Side-chain changes in a minibinder for a Leuconostoc Rgg-type protein

The target is an HTH-type transcriptional regulator Rgg C-terminal domain-containing protein from Leuconostoc, or possibly one domain of it.

Target sequence: MYSKVGTDITDFRNDLNEKYTSTDMTTLKQRYLKIKESSTLTPKNKHHLLMIQATIYHVTFKMATEADQASLLNYFDKIMRWQLYDIYLLECTLNMLHTEKIKPYISDILTQYMAQENKSISHEIVATLMLKYLESSIVQKKDVITEWILSKLSHLKIRENSNFDLWLLFLTALYKQDTDKIDRAYVVTDYLNDPCLKKKFNRIQSAYTKNLIN

Starting binder, 93 residues: NSGGNLTEEELFAYADKIIAEFSKHMEELAKTLTAEQFQPRFEGVRQEYLALVPGIPNLSDANRRVVEELLQKQQQRKFEHIKVMLLQAEADQ

Predicted complex (target, then binder):
């Protein structure tokens, strides 16, 4: 059962992404209840509950309670060397965390990636993490964080995947309120016949529009 | 026993107390300062709280270095967090 030690977090993360993309919230809620109802909650099980919660909350960009956020931040504060488990925990939960509070962790991961000190940090992991962080900072209207992320993306040259390019184009267009580029991004999702990607963009835009009015 | 057999949990508990007091001090400073004024205050406050590490009971030399490294990283993270909060507040005005 070697897949449960190191790759267990990878399989769990990938399953959550699949359920988010397909909008299978019923399965996510059932899995949440099963873990919550186990006899003793281990730290790993508590992290899994938070990851499921964040996946559900990602649909509307709902924020975690301050207690849940503090629990995650206290865990991240103890990390000296980021392992894959830690990186995926952050990636999967960051949409429900205050973006200004997680900048030090993102910065630390980037530093370890750039120095090539940590084999757990691949280019794809950094690109996904930075785009999710950018998405959250834009939705939360944190312009200082947003500009920092955009600067890092420009200097790191992480754009090696056309799907990341489209995601970045959409986020940048939303941030700058460039309606022509927003419309163009949706047209591309139609050409790709990718209703899941179109739904993802709509979730981001709806959350951003709601926070702009309020 | 031999002056260095703290559990990992006990070691982190002492570090948590020190970082909590450091954080409180930095937060109080931030209430009256701009991000630019806040920046130069960090090193002095950082050293003030690192000076508490020798007071941890039963701390081996190896664990002392671990605690100092952890505290320095946590202090840097807290400093960056507060500085970003100040910059964002200034930008929102």
């Amino acid at each position: 059962m070697y897949s449960k030690v190191g790759t267990d977090i990878t399989d769990f993360r990938n399953d959550l992404n699949e359920k988010y993309t397909s909008t299978d919230m019923t399965t996510l809620k059932q899995r949440y209840l099963k873990i919550k109802e186990s006899s003793t909650l281990t730290p790993k099980n508590k992290h899994h509950l938070l990851m499921i919660q964040a996946t559900i909350y990602h649909v509307t960009f709902k924020m975690a309670t301050e207690a849940d956020q503090a629990s995650l931040l206290n865990y991240f504060d103890k990390i000296m060397r980021w392992q894959l488990y830690d990186i995926y925990l952050l990636e999967c939960t960051l949409n429900m965390l205050h973006t200004e509070k997680i900048k030090p962790y993102i910065s630390d991961i980037l530093t370890q990636y750039m120095a090539q000190e940590n084999k757990s940090i691949s280019h794809e992991i950094v690109a996904t993490l930075m785009l999710k962080y950018l998405e959250s900072s834009i939705v939360q209207k944190k312009d200082v964080i947003t500009e920092w992320i955009l600067s890092k993306l420009s200097h790191l040259k992480i754009r090696e995947n056309s799907n990341f390019d489209l995601w970045l184009l959409f986020l940048t267009a939303l941030y700058k309120q460039d309606t022509d580029k927003i419309d163009r991004a949706y047209v591309v999702t139609d050409y790709l016949n990718d209703p899941c990607l179109k739904k993802k963009f709509n979730r981001i835009q709806s959350a951003y529009t709601k926070n702009l009015i309020n | 026993n031999s002056g260095g057999n703290l559990t990992e949990e006990e070691l982190f508990a002492y570090a948590d107390k020190i970082i909590a007091e450091f954080s409180k001090h930095m937060e109080e400073l931030a209430k009256t300062l701009t991000a630019e004024q806040f920046q130069p205050r960090f090193e002095g406050v950082r050293q003030e709280y690192l000076a508490l590490v020798p007071g941890i009971p039963n701390l081996s030399d190896a664990n002392r270095r671990v605690v100092e490294e952890l505290l320095q990283k946590q202090q840097q993270r807290k400093f960056e967090h507060i500085k970003v909060m100040l910059l964002q507040a200034e930008a929102d005005q």

The site is largely helical and joins three stretches of the target: N74 to M80, E100 to D108, and K141 to I145. Charged side chains lie among the nonpolar surfaces of M80, P104, V144 and I145. The binder meets them mainly with helix 3, while F12 and D16 in its helix 1 reach target K78. All structures and binding effects described here are computed rather than measured. Each mutant is built on the running best, initially the starting binder, and compared with it.

1. R to N at position 77, in binder helix 3, greatly improves predicted binding. The arginine hydrogen bonds to the backbone of target D77 and I79, rests against P104 and Y105, and forms a salt bridge with D108. Asparagine keeps the P104 contact and hydrogen bonds to target D77, while binder Q74 loses its hydrogen bond to that residue's backbone. These sparser contacts do not explain the gain. The mutant becomes the running best.

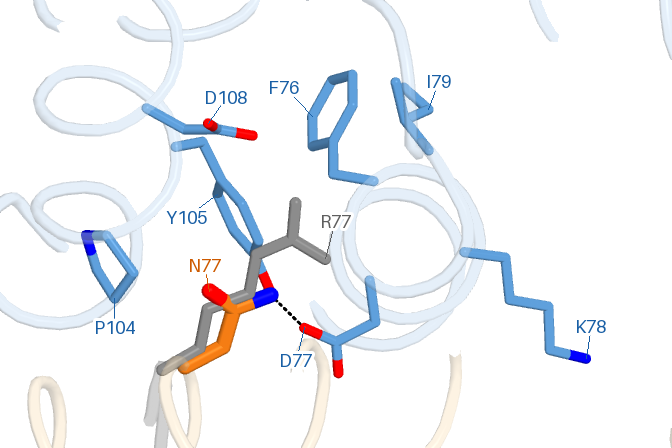
R to N at binder position 77, with the old side chain gray, the new one orange, and target residues including D77, P104 and D108 blue. Dashes in these pictures mark polar contacts in a single prediction; only those that persist from model to model count as bonds in the text.

2. V to R at position 84 is predicted to be strongly deleterious. This helix 3 valine nestles against target E100, K103 and I145, whereas the mutant cannot be placed reliably on the target. Arginine is probably too long and polar for the space, and K103 may repel it. Valine stays.

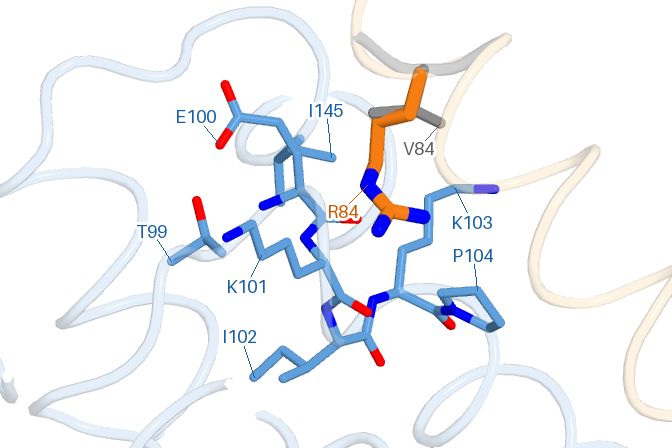
V to R at binder position 84, overlaid on the earlier pose beside target E100, K103 and I145.

3. With L to Y at position 70, predicted affinity falls sharply. The leucine, also in helix 3, only grazes target D77, K78 and M80, yet tyrosine leaves the arrangement of the complex uncertain. Even a lightly engaged position may lack room for an aromatic ring. The change is dropped.

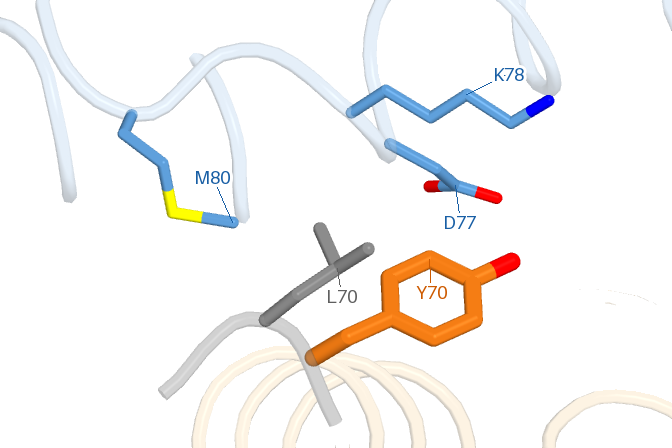
L to Y at binder position 70, near target D77, K78 and M80.

4. Q to E at position 88, late in helix 3, is predicted to stabilize the complex. Both residues lie against target K142 and V144 and hydrogen bond to the backbone of D143 and V144. Glutamate also reaches the backbone of I145, and binder L87 gains contact with V144. A carboxylate accepts hydrogen bonds through both oxygens, which plausibly suits the backbone NH groups where this target loop turns into a helix. The change is carried forward.

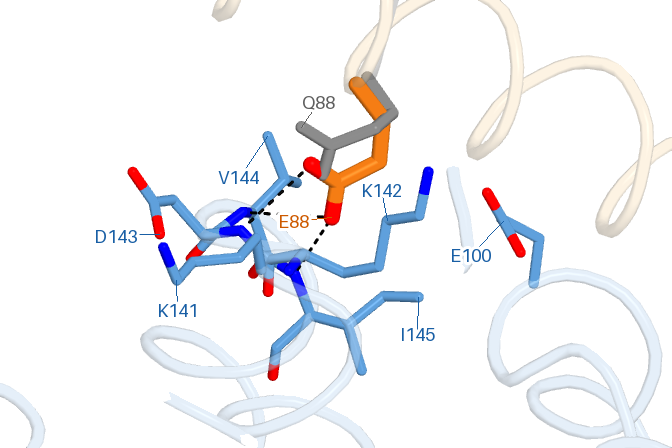
Q to E at binder position 88, with target E100 and K141 through I145.

5. Q to R at position 74 comes out ahead in the prediction. Glutamine here in helix 3 simply touches target D77. Arginine forms a salt bridge with it and also lies along target K78, while binder N77 picks up contact with target Y105. The new charge pair seems to outweigh any repulsion from the nearby positive K78. This is the new running best.

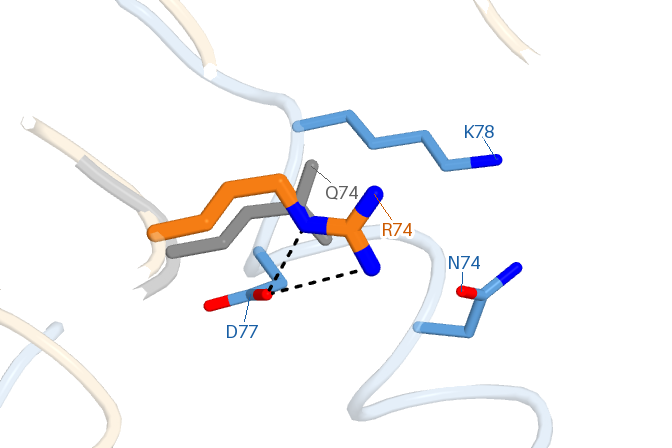
Q to R at binder position 74, facing target N74, D77 and K78.

6. L to W at position 70 together with V to N at position 84 greatly reduces predicted binding. In the running best, the leucine brushes target K78 and the valine sits against E100, K103 and I145; the mutant has no dependable placement. Bulk at 70 or polarity at 84 could be responsible, but the pair does not separate them. Neither is kept.

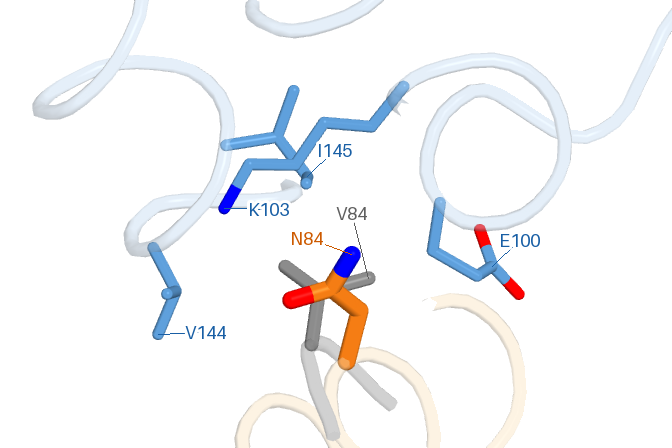
V to N at binder position 84, among target E100, K103, V144 and I145.

7. K to M at position 73 is predicted to destabilize the complex severely. From helix 3, the lysine leans on target M80 and forms a salt bridge with D108. Methionine offers a similar length without the charge, and its contacts cannot be assigned with confidence. Loss of the salt bridge is a likely cause, and lysine remains.

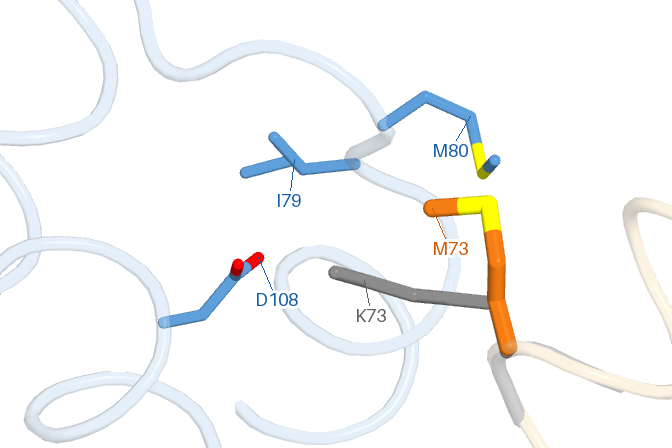
K to M at binder position 73, laid onto the earlier pose with target I79, M80 and D108.

8. R to N at position 74 with E to I at position 80 comes out far behind in the prediction. Before these helix 3 changes, binder R74 pairs with target D77 and binder E80 touches target P104. Afterward, no clear binding mode emerges. Asparagine cannot supply the salt bridge, though the isoleucine may also contribute. Both are discarded.

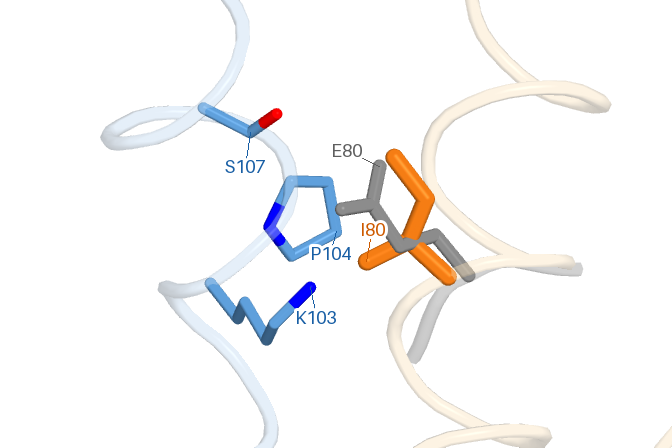
E to I at binder position 80, superimposed on the earlier pose near target K103, P104 and S107.

9. For E to W at position 88, predicted affinity drops steeply. The binder adopts a different pose, with tryptophan against target L166, L169, K181, R184 and A185 and a backbone hydrogen bond to R184. An indole cannot accept hydrogen bonds from target D143 through I145 as glutamate can, which may cost the original pose an anchor. Glutamate is retained.

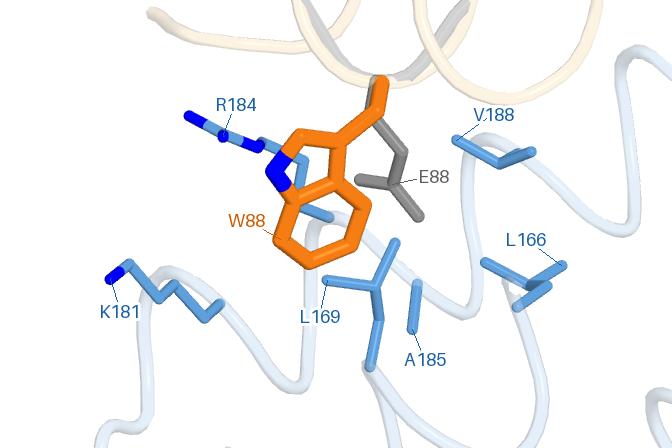
E to W at binder position 88, with the old binder laid onto the new pose near target L166, L169, K181 and R184.

10. N back to R at position 77 is predicted to be about neutral. Asparagine's hydrogen bond to target D77 gives way to bonds with the backbone of D77 and I79, and the D108 salt bridge returns. Elsewhere, binder E69 loses contact with target M80, and the charge of binder R74 is no longer close to target K78. The large gap seen in mutant 1 is absent with binder R74 and E88 present, suggesting that a residue's value depends on the rest of the interface. The running best keeps asparagine.

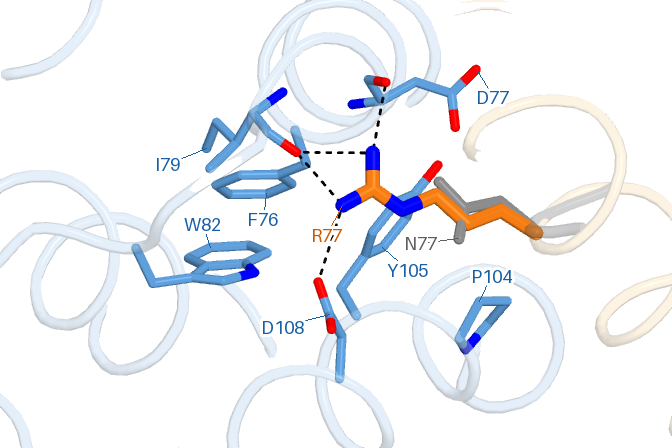
N to R at binder position 77, surrounded by target D77, I79, P104, Y105 and D108.

11. Combining K to L at position 73 with R to K at position 74 is predicted to be highly deleterious. The original residues form salt bridges with target D108 and D77, respectively, while the mutant's position on the target is unresolved. Leucine removes one charge and lysine shortens the reach of the other, so either could matter. Neither is carried forward.

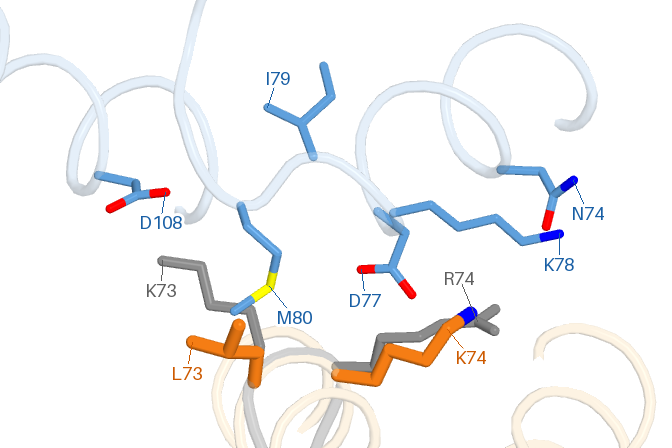
K to L at binder position 73 and R to K at 74, overlaid on the earlier pose by target D77, K78, M80 and D108.

12. L to V at position 70 leaves predicted binding essentially unchanged. A glancing contact with target K78 is exchanged for an equally faint one with M80. Taken with the tyrosine result, this suggests that the position tolerates a smaller aliphatic side chain more readily than a large ring. Leucine stays in the running best.

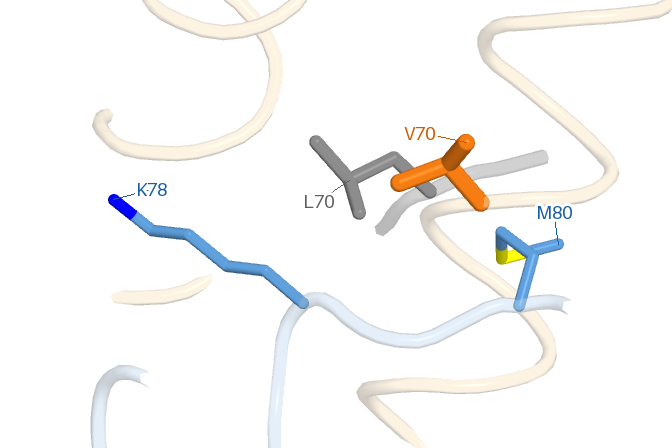
L to V at binder position 70, next to target K78 and M80.

13. After N to D at position 77, predicted binding is much reduced. Asparagine hydrogen bonds to target D77 and touches P104 and Y105, but aspartate yields no trustworthy pose. Although nearly the same shape, it lacks the amide's hydrogen bond donor and would put a negative charge beside target D77, a probable source of repulsion. The change is set aside.

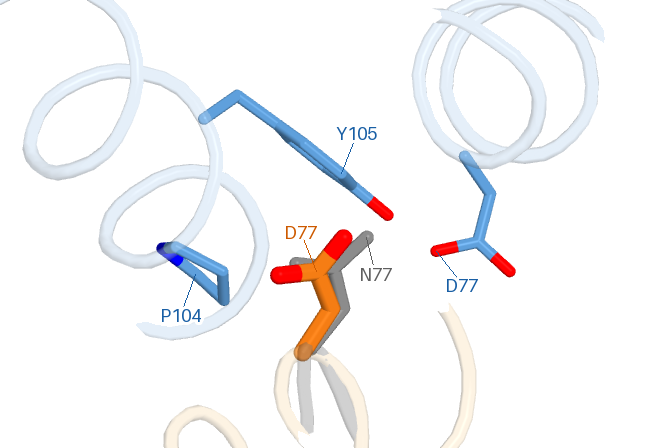
N to D at binder position 77, placed on the earlier pose with target D77, P104 and Y105.

14. R to K at position 74, now alone, is predicted to destabilize the complex greatly. Arginine contacts target D77 and K78, whereas the lysine mutant has no well-defined placement. Positive charge is apparently insufficient, and pairing with D77 may need arginine's reach and broad guanidinium group. This change could account for mutant 11 by itself, leaving the effect of leucine at 73 unknown. Arginine stays.

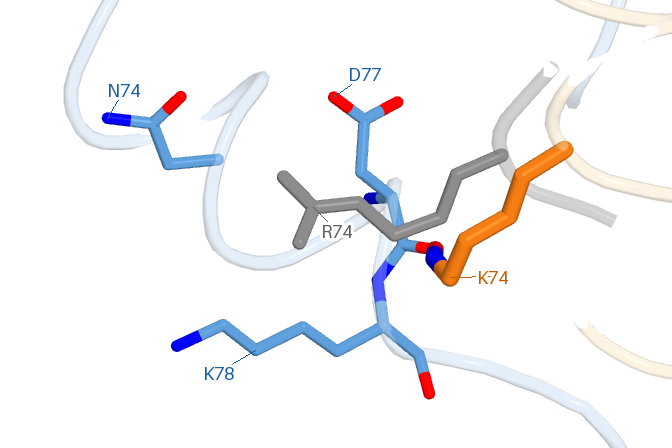
R to K at binder position 74, beside target N74, D77 and K78.

15. With I to H at position 19 and H to V at position 81, predicted affinity rises. In helix 1, isoleucine has no consistent target contact, and histidine just reaches target D77. In helix 3, valine keeps the old histidine's contacts with target E100 and K101 and adds P104. Binder L70 settles against target K78, while binder N77 and E80 lose contact with target Y105 and P104, respectively. Valine may suit the nonpolar proline ring, but neither change is tested alone. Both are kept.

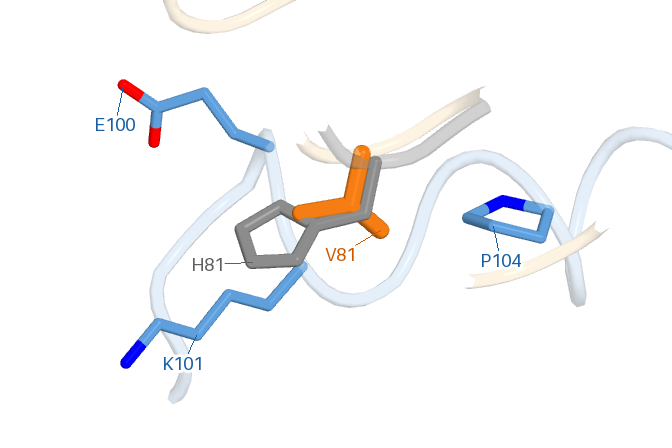
H to V at binder position 81, against target E100, K101 and P104.

Mutant 15 is the best design overall, far ahead of the start in the prediction and with a confidently modelled interface. It carries the new binder residues H19, R74, N77, V81 and E88.

Final binder: NSGGNLTEEELFAYADKIHAEFSKHMEELAKTLTAEQFQPRFEGVRQEYLALVPGIPNLSDANRRVVEELLQKRQQNKFEVIKVMLLEAEADQ

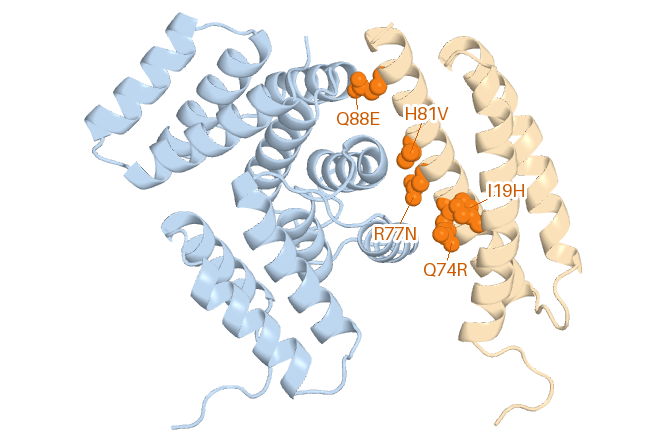
The whole final complex, with the target pale blue, the binder pale orange and the side chains that differ from the start as orange spheres.

The predictions favor a binder whose helix 3 spans the site with closely matched polar groups: lysine at 73 for target D108 and M80, arginine at 74 for target D77, and glutamate at 88 for the target backbone from D143 to I145. At binder position 77 they favor asparagine, although arginine does about as well once R74 and E88 are present. Between these anchors, valine at 84 fits against target E100, K103 and I145, and valine at 81 is favored in combination with histidine at 19. Binder D16 and L87 add modelled contacts with target K78 and V144, though neither is varied here.

Binder position 70 is predicted to accept leucine or valine. The predictions argue against an aromatic ring there, and against methionine at 73, lysine at 74, a negative charge at 77, a long charged side chain at 84 and tryptophan at 88.